Client: The target is a glutaredoxin domain-containing protein from Pleistophoridae: MAEILKTDIFPKINEVKEEKRNILIGFKECPYCVRAEEILELRKIEYVYVYRDKEKELEDEIKKCYGHETYPMIFIDGEFVGGCAELKDRYNC

The starting nanobody, numbered sequentially along its chain, is: QVQLQESGGGLVQPGGSLRLSCAASGFTDDIDIMRWYRQAPGEEREFVAFISLILRRTNYADSVKGRFTISRDNGKNTLYLQMNSLKPEDTAVYFCVAMDSNDRDSWGQGTQVTVSS

Here is the predicted structure of the unmutated complex.
């Protein structure tokens, strides 16, 4: 218990998965990030928007685990979906 | 396909104003994200502003925030960029860009803005 709580390196992907979080990592100039927001908002899916480089460790882990280096980077119900194209496929839009 | 035609560029003195227009025609019904980019000689294209109709949201590059305003005329499918307090560093070719429902961009040919004494 104490060792888990003492770690300075938080395993961000495992937390996202365990909590089944909806997360969009993106930036303001990115049109695909805006498109992803539109899809989620129209479907009334609550999500957290993380600006790129605010959660550097999570972004690095996504690159390592999924090979995904472009924006947006999207989790739905704790599962990594990918980017805008994969989100559109998920919701048939 | 949507076609885009920019207009309103020209020569203006520092501190002046210009209003750029972008007229959209063709298959415009599925356009909801429209943007302005600019490109100075020898530079890469630079984001200026976007408008999302679905999100009812605008956003701006930091270099133009507070000086430029993006807007749209729903009745004419025309996108505008109001540019105030112009500076020499705003000199560029300005491009209108429309993103369709398949995430494909259509670009206008650009309009020259020159800010000089």
């Amino acid at each position: 218990m104490a060792e888990i709580l003492k770690t300075d390196i938080f395993p961000k992907i495992n937390e996202v998965k365990e909590e089944k979080r909806n997360i969009l990592i993106g930036f303001k100039e990115c049109p695909y990030c805006v498109r992803a927001e539109e899809i989620l908002e129209l479907r009334k899916i609550e999500y957290v928007y993380v600006y790129r480089d605010k959660e550097k460790e999570l972004e690095d882990e996504i690159k390592k685990c999924y090979g995904h280096e472009t924006y947006p980077m999207i989790f739905i119900d704790g599962e990594f979906v990918g980017g805008c194209a994969e989100l559109k496929d998920r919701y048939n839009c | 396909q949507v076609q885009l035609q920019e207009s309103g560029g020209g020569l203006v003195q520092p501190g002046g104003s210009l209003r750029l227009s972008c007229a959209a025609s063709g298959f415009t019904d599925d356009i909801d994200i429209m943007r302005w980019y600019r490109q100075a000689p020898g530079e890469e294209r630079e984001f200026v502003a976007f408008i999302s109709l679905i999100l009812r949201r605008t956003n701006y590059a930091d270099s133009v925030k507070g000086r430029f305003t993006i807007s749209r005329d729903n009745g004419k499918n025309t996108l505008y960029l109001q540019m105030n307090s112009l500076k020499p560093e705003d000199t560029a070719v300005y491009f209108c860009v429309a993103m369709d429902s398949n995430d494909r961009d259509s670009w206008g040919q650009g309009t020259q803005v020159t800010v000089s004494s």

Where does it sit?

Consultant: On a mostly helical site. The target presents P31, Y32, V34 and L42, acidic E37, E38 and E41, and basic R35 and K88, with K28 and E29 in a loop. All structures and binding effects here are computed, not measured.

Client: Is F50->Y, in CDR2, likely to harm binding?

Consultant: No, a large benefit is predicted, and this becomes the running best. Both rings rest against target V34. Tyrosine adds a hydroxyl but no new contact, so the gain is unexplained.

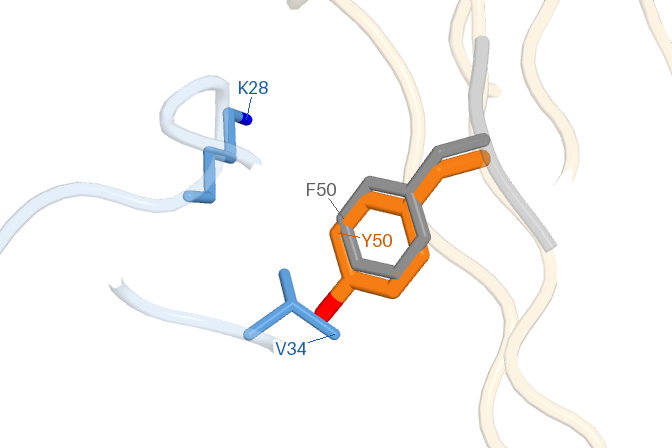
F50->Y near target K28 and V34, with the old side chain gray, the new one orange and target residues blue. These views use one predicted model apiece and draw its polar contacts as dashes; the description keeps to bonds found in a majority of the models.

Client: Do Y50->D and I54->L, both in CDR2, leave binding intact?

Consultant: No, predicted binding is severely impaired, and no reliable pose emerges. Y50 lay against target V34, and I54 against target E38 and L42. A carboxylate may suit nonpolar valine poorly, but either substitution could be responsible.

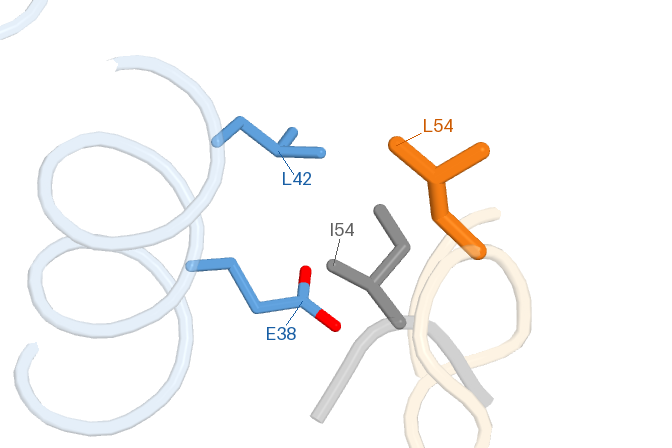
I54->L near target E38 and L42.

Client: Is binding worse or better with I54->V and R57->Y in CDR2?

Consultant: Much worse, as modelled. V54 still reaches target E38 and L42, but Y57 trades arginine's salt bridge to target E37 for contact with target M1. Binder L55 also leaves E37. Losing the charge pair is a plausible cause, though not isolated.

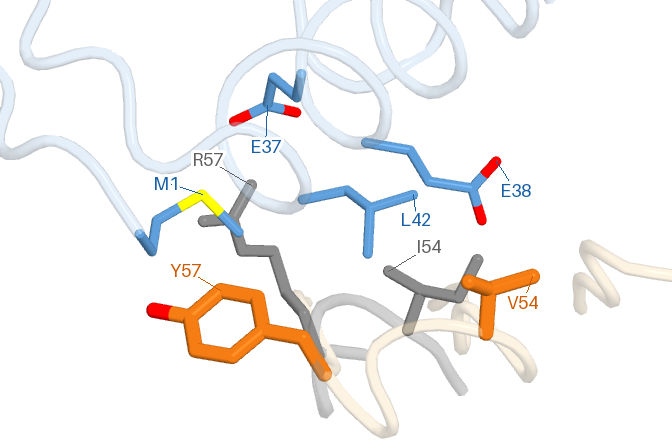
I54->V and R57->Y with target M1, E37, E38 and L42.

Client: Is the variant with I33->L, in CDR1, and I54->L a stronger binder than the running best?

Consultant: No, it is predicted to be far weaker. Position 33 gives up target V34, R35 and E38 for P31, while L54 only grazes target E38 and L42. Leucine matches isoleucine's size but branches farther out, so shape seems to matter.

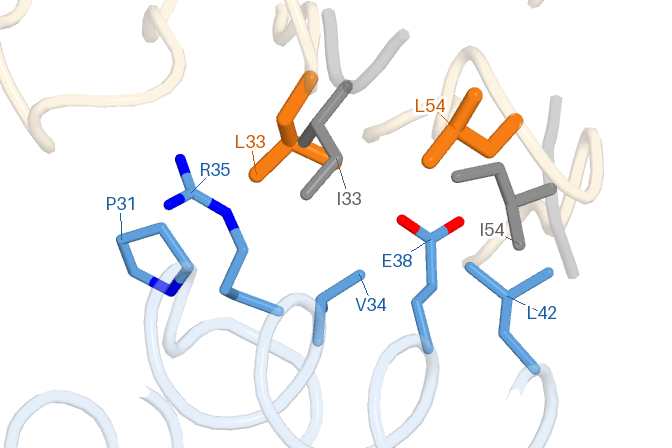
I33->L and I54->L with target P31, V34, R35, E38 and L42.

Client: Would you expect Y50->F with M99->L, in CDR3, to destabilise the complex?

Consultant: Yes, it is likely greatly destabilised, and its placement becomes uncertain. M99 lay against target P31 and Y32. Reversing the earlier gain at position 50 may contribute, but this pair cannot apportion the loss.

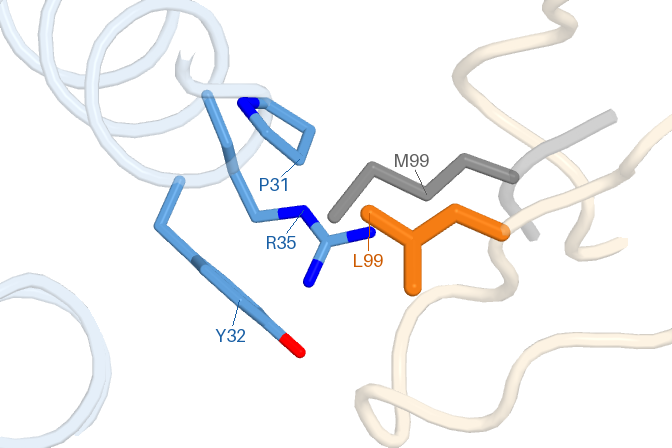
M99->L near target P31, Y32 and R35.

Client: Tell me what L55->N in CDR2 and D100->Y in CDR3 do to affinity.

Consultant: They lower predicted affinity sharply, leaving no trustworthy pose. L55 lay along target E37, E38 and E41, whose side-chain carbons may suit leucine better than asparagine. D100 hydrogen-bonded to target R35 through its backbone; tyrosine's effect there cannot be separated.

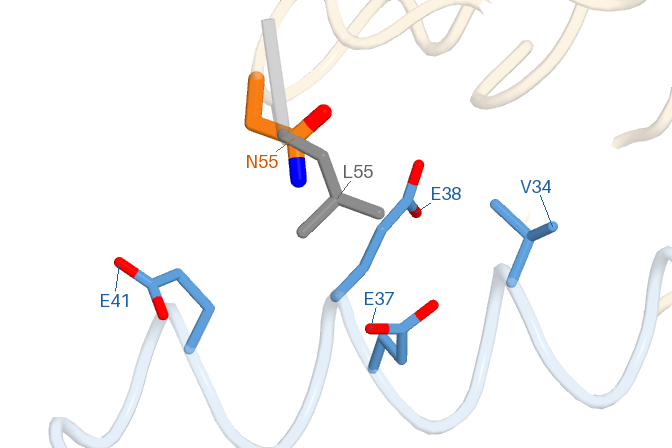
L55->N laid onto the earlier design's pose, with target V34, E37, E38 and E41.

Client: Is I31->F, in CDR1, likely to be harmful?

Consultant: No, it is likely beneficial and becomes the running best. Neither residue touches the target consistently, and binder D32 loses its salt bridge to target R35. The contacts don't explain the gain; an effect on loop shape is conceivable.

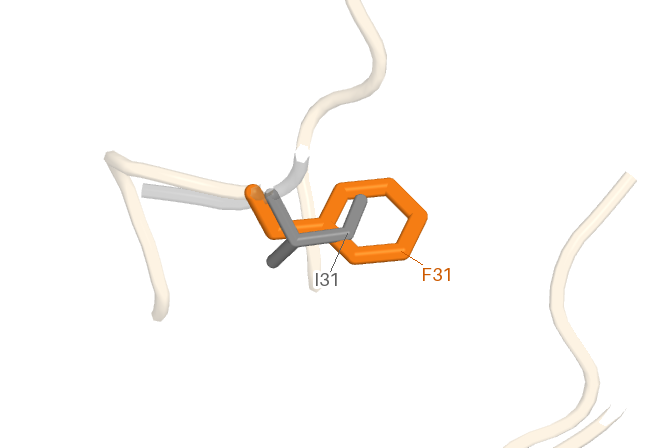
I31->F, with no target residue close enough to draw.

Client: Do Y50->K and D100->L leave binding intact?

Consultant: No, predicted binding suffers badly, with no dependable pose. Lysine would bring charge beside target V34, while leucine removes an acid near target R35. Either could hurt.

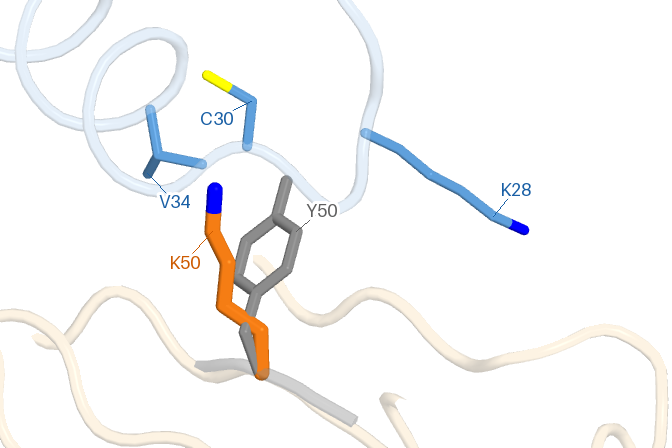
Y50->K laid onto the earlier design's pose, with target K28, C30 and V34.

Client: Is binding worse or better with D32->T, in CDR1, and Y50->L?

Consultant: Better, by prediction, and both carry forward in the running best. D32 sat near the like charge of target E38, whereas neutral threonine hydrogen-bonds to both E38 and target R35. L50 keeps a nonpolar contact with target V34, and binder N59 gains a hydrogen bond to target K28's backbone. Relieved repulsion may help, but neither substitution earns the credit alone.

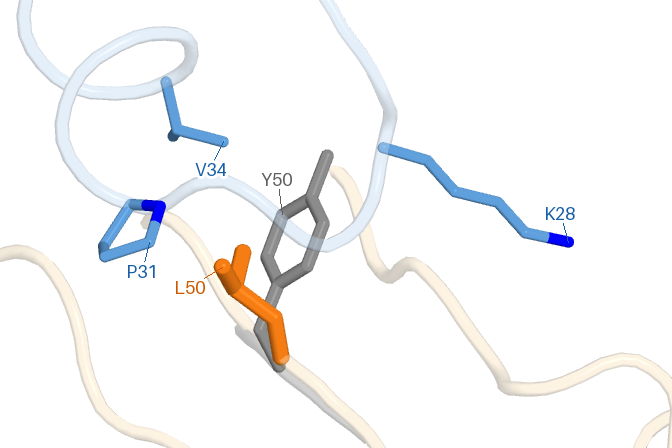
Y50->L near target K28, P31 and V34.

Client: Is the I33->L, L55->Y variant stronger than the running best?

Consultant: No, far weaker in the models. L33 touches target P31 and V34 but loses R35 and E38. Y55 keeps only E38 of the target's three glutamates, and binder T32 loses both hydrogen bonds. The altered shapes may fit this helix poorly.

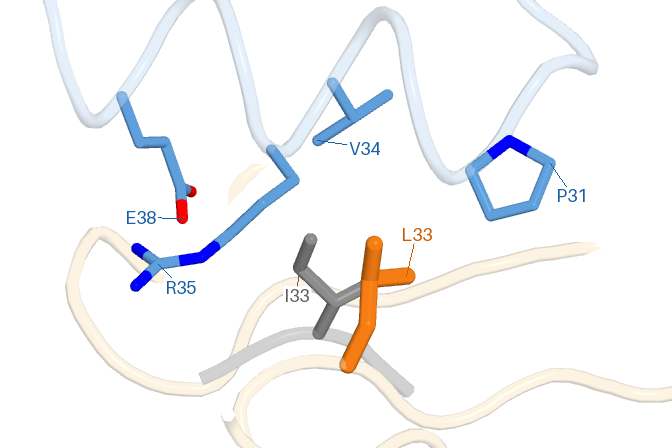
I33->L near target P31, V34, R35 and E38.

Client: Would you expect I54->M to destabilise the complex?

Consultant: No, stability likely stays about the same, and I54 is retained. Isoleucine here touches target E38, E41 and L42; methionine touches only E38. Binder T32's hydrogen bonds go, but new contacts may compensate, including one from binder F31's backbone to target R35.

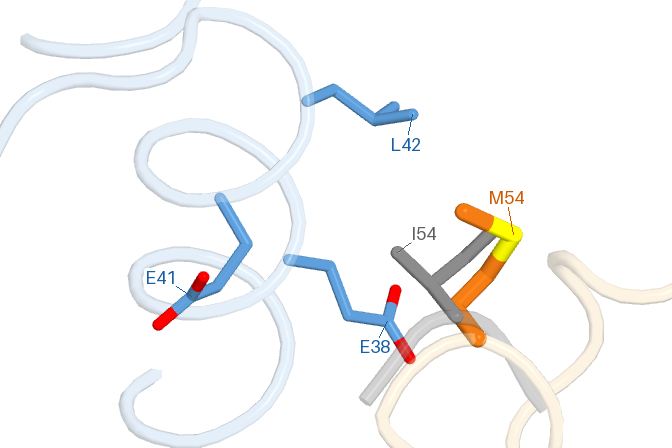
I54->M with target E38, E41 and L42.

Client: Tell me what the binder substitutions R35->V in CDR1 and S52->R in CDR2 do to affinity.

Consultant: They lower it greatly, by prediction. Valine hardly reaches target P31, which the longer arginine touched. R52 replaces serine's hydrogen bond to target E38 with contact to target V34 and a salt bridge to target E41, while binder R57 loses its bridge to target E37. The added bulk may displace its neighbours.

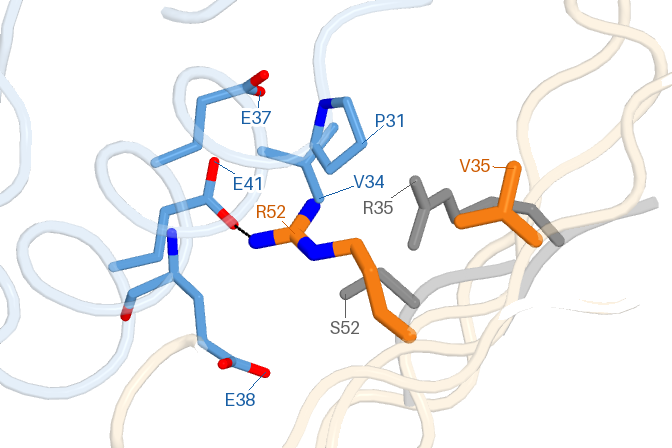
Binder S52->R and R35->V with target P31, V34, E37, E38 and E41.

Client: Is D100->N likely to be harmful?

Consultant: No, likely neutral, so D100 stays. Both residues hydrogen-bond to target R35 through the backbone, which suggests the charge is dispensable.

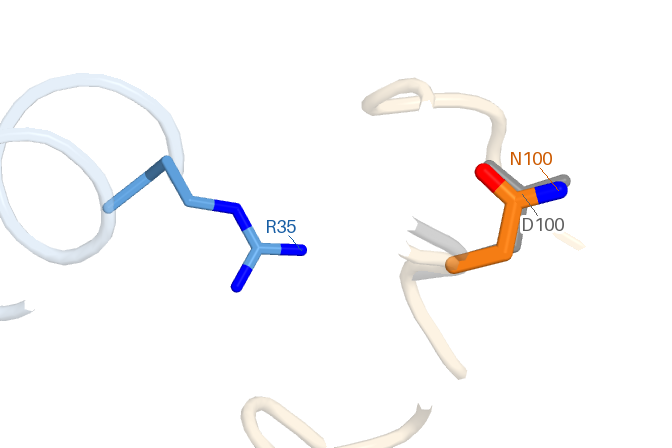
D100->N beside target R35.

Client: Does M99->L alone leave binding intact?

Consultant: Yes, predicted binding is essentially untouched, and M99 stays. Leucine keeps target P31, loses Y32 and adds a backbone hydrogen bond to target R35. This hints that Y50->F drove their earlier joint loss, although the surrounding design has since changed.

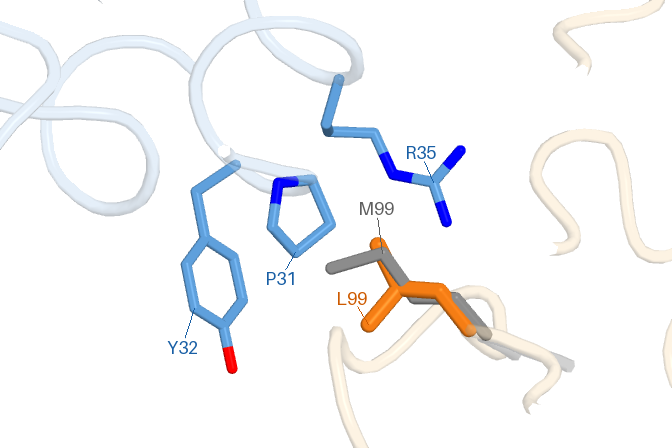
M99->L with target P31, Y32 and R35.

Client: Is binding worse or better with L50->V and L55->Y?

Consultant: Far worse, as computed. V50 still meets target V34. Y55 loses target E37, keeps E38 and E41, and hydrogen-bonds to target L42's backbone, while binder T32's bonds disappear. Both variants carrying Y55 fare badly, perhaps because of its bulk, but each has a second substitution.

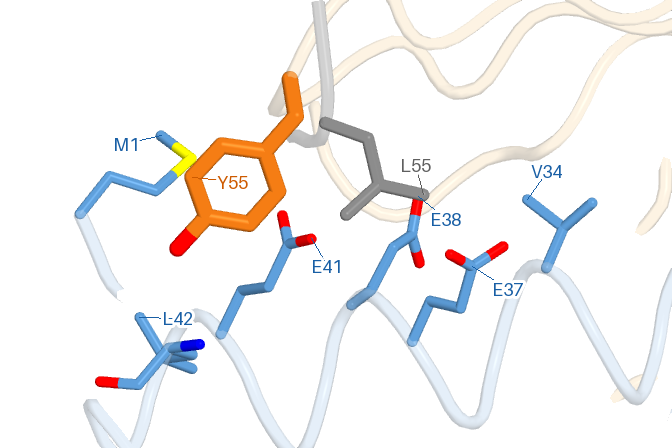
L55->Y with target M1, V34, E37, E38, E41 and L42.

Client: Is the variant with binder I33->V and R35->N stronger than the running best?

Consultant: No, it is predicted to be weaker. The shorter V33 keeps target V34 and R35 but exchanges E38 for P31, which binder N35 also touches. Hydrogen bonds from binder T32 and D100 vanish, so the smaller pair may seat CDR1 differently.

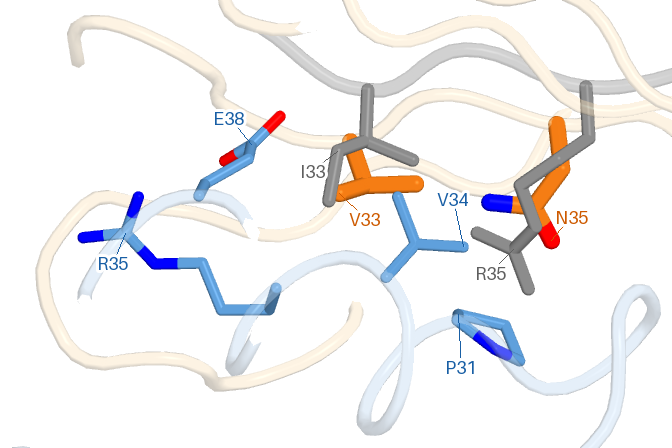
Binder I33->V and R35->N with target P31, V34, R35 and E38.

Client: Would you expect L55->Q to destabilise the complex?

Consultant: Yes, it is likely destabilised. Glutamine keeps target E38 and hydrogen-bonds to E41, but no longer lies against E37 or E41, and binder T32's bonds are lost. This single substitution suggests that leucine's nonpolar fit outweighs an added polar bond.

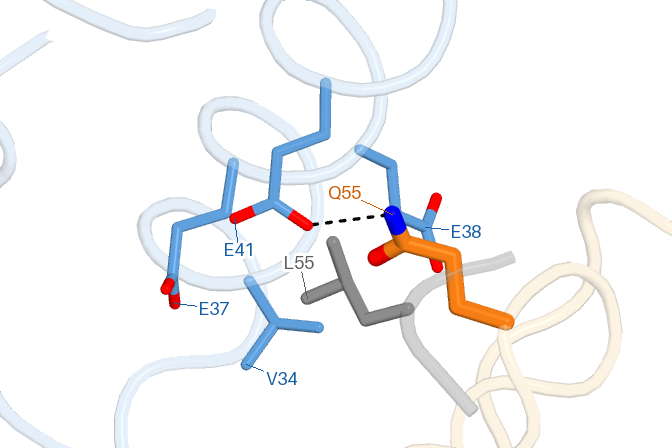
L55->Q with target V34, E37, E38 and E41.

Client: Tell me what S52->R and D103->S, in CDR3, do to affinity.

Consultant: They lower predicted affinity drastically, and no credible pose remains. S52 hydrogen-bonded to target E38, while D103 touched target Y32 and formed salt bridges with target R35 and K88. Crowding at 52 and lost charge at 103 are both plausible causes.

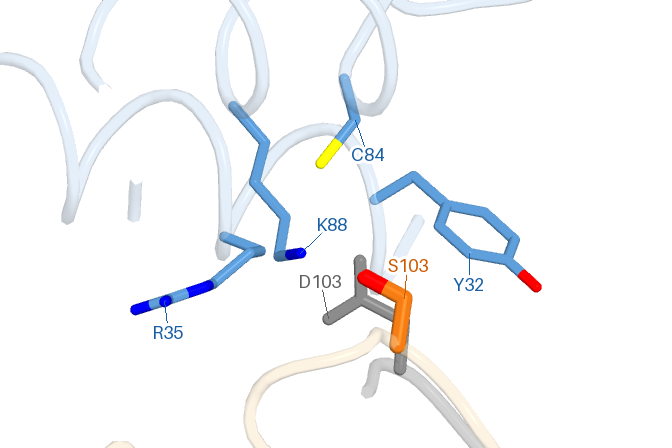
D103->S near target Y32, R35, C84 and K88.

Client: Which design is best overall?

Consultant: The one carrying I31->F, D32->T and F50->L, the last by way of tyrosine. It is predicted to bind far better than the start, with a confidently modelled interface: QVQLQESGGGLVQPGGSLRLSCAASGFTDDFTIMRWYRQAPGEEREFVALISLILRRTNYADSVKGRFTISRDNGKNTLYLQMNSLKPEDTAVYFCVAMDSNDRDSWGQGTQVTVSS

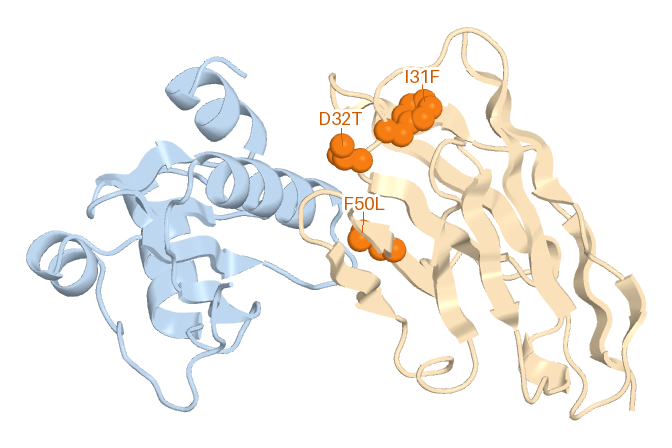
The final complex, target pale blue and binder pale orange, with side chains that differ from the start as orange spheres.

Client: What does this target want from a binder?

Consultant: The predictions favor closely fitting nonpolar side chains along its helix: I33 against target V34, R35 and E38, leucine or tyrosine at 50 against V34, and L55 along the glutamates. They also favor F31, for unclear reasons, and neutral T32, assessed only alongside L50.

The favored design keeps small S52 at target E38, R57 paired with target E37, and D103 paired with target R35 and K88. Binder R35 rests on target P31, and N59, Y60 and D62 hold target K28. Methionine at 54, leucine at 99 and asparagine at 100 each appear tolerated.

The predictions disfavor glutamine at 55. With less certainty, because these substitutions came in pairs, they also argue against charge at 50, arginine at 52, leucine at 33 or 54, tyrosine or asparagine at 55, and removing the charges at 57 and 103.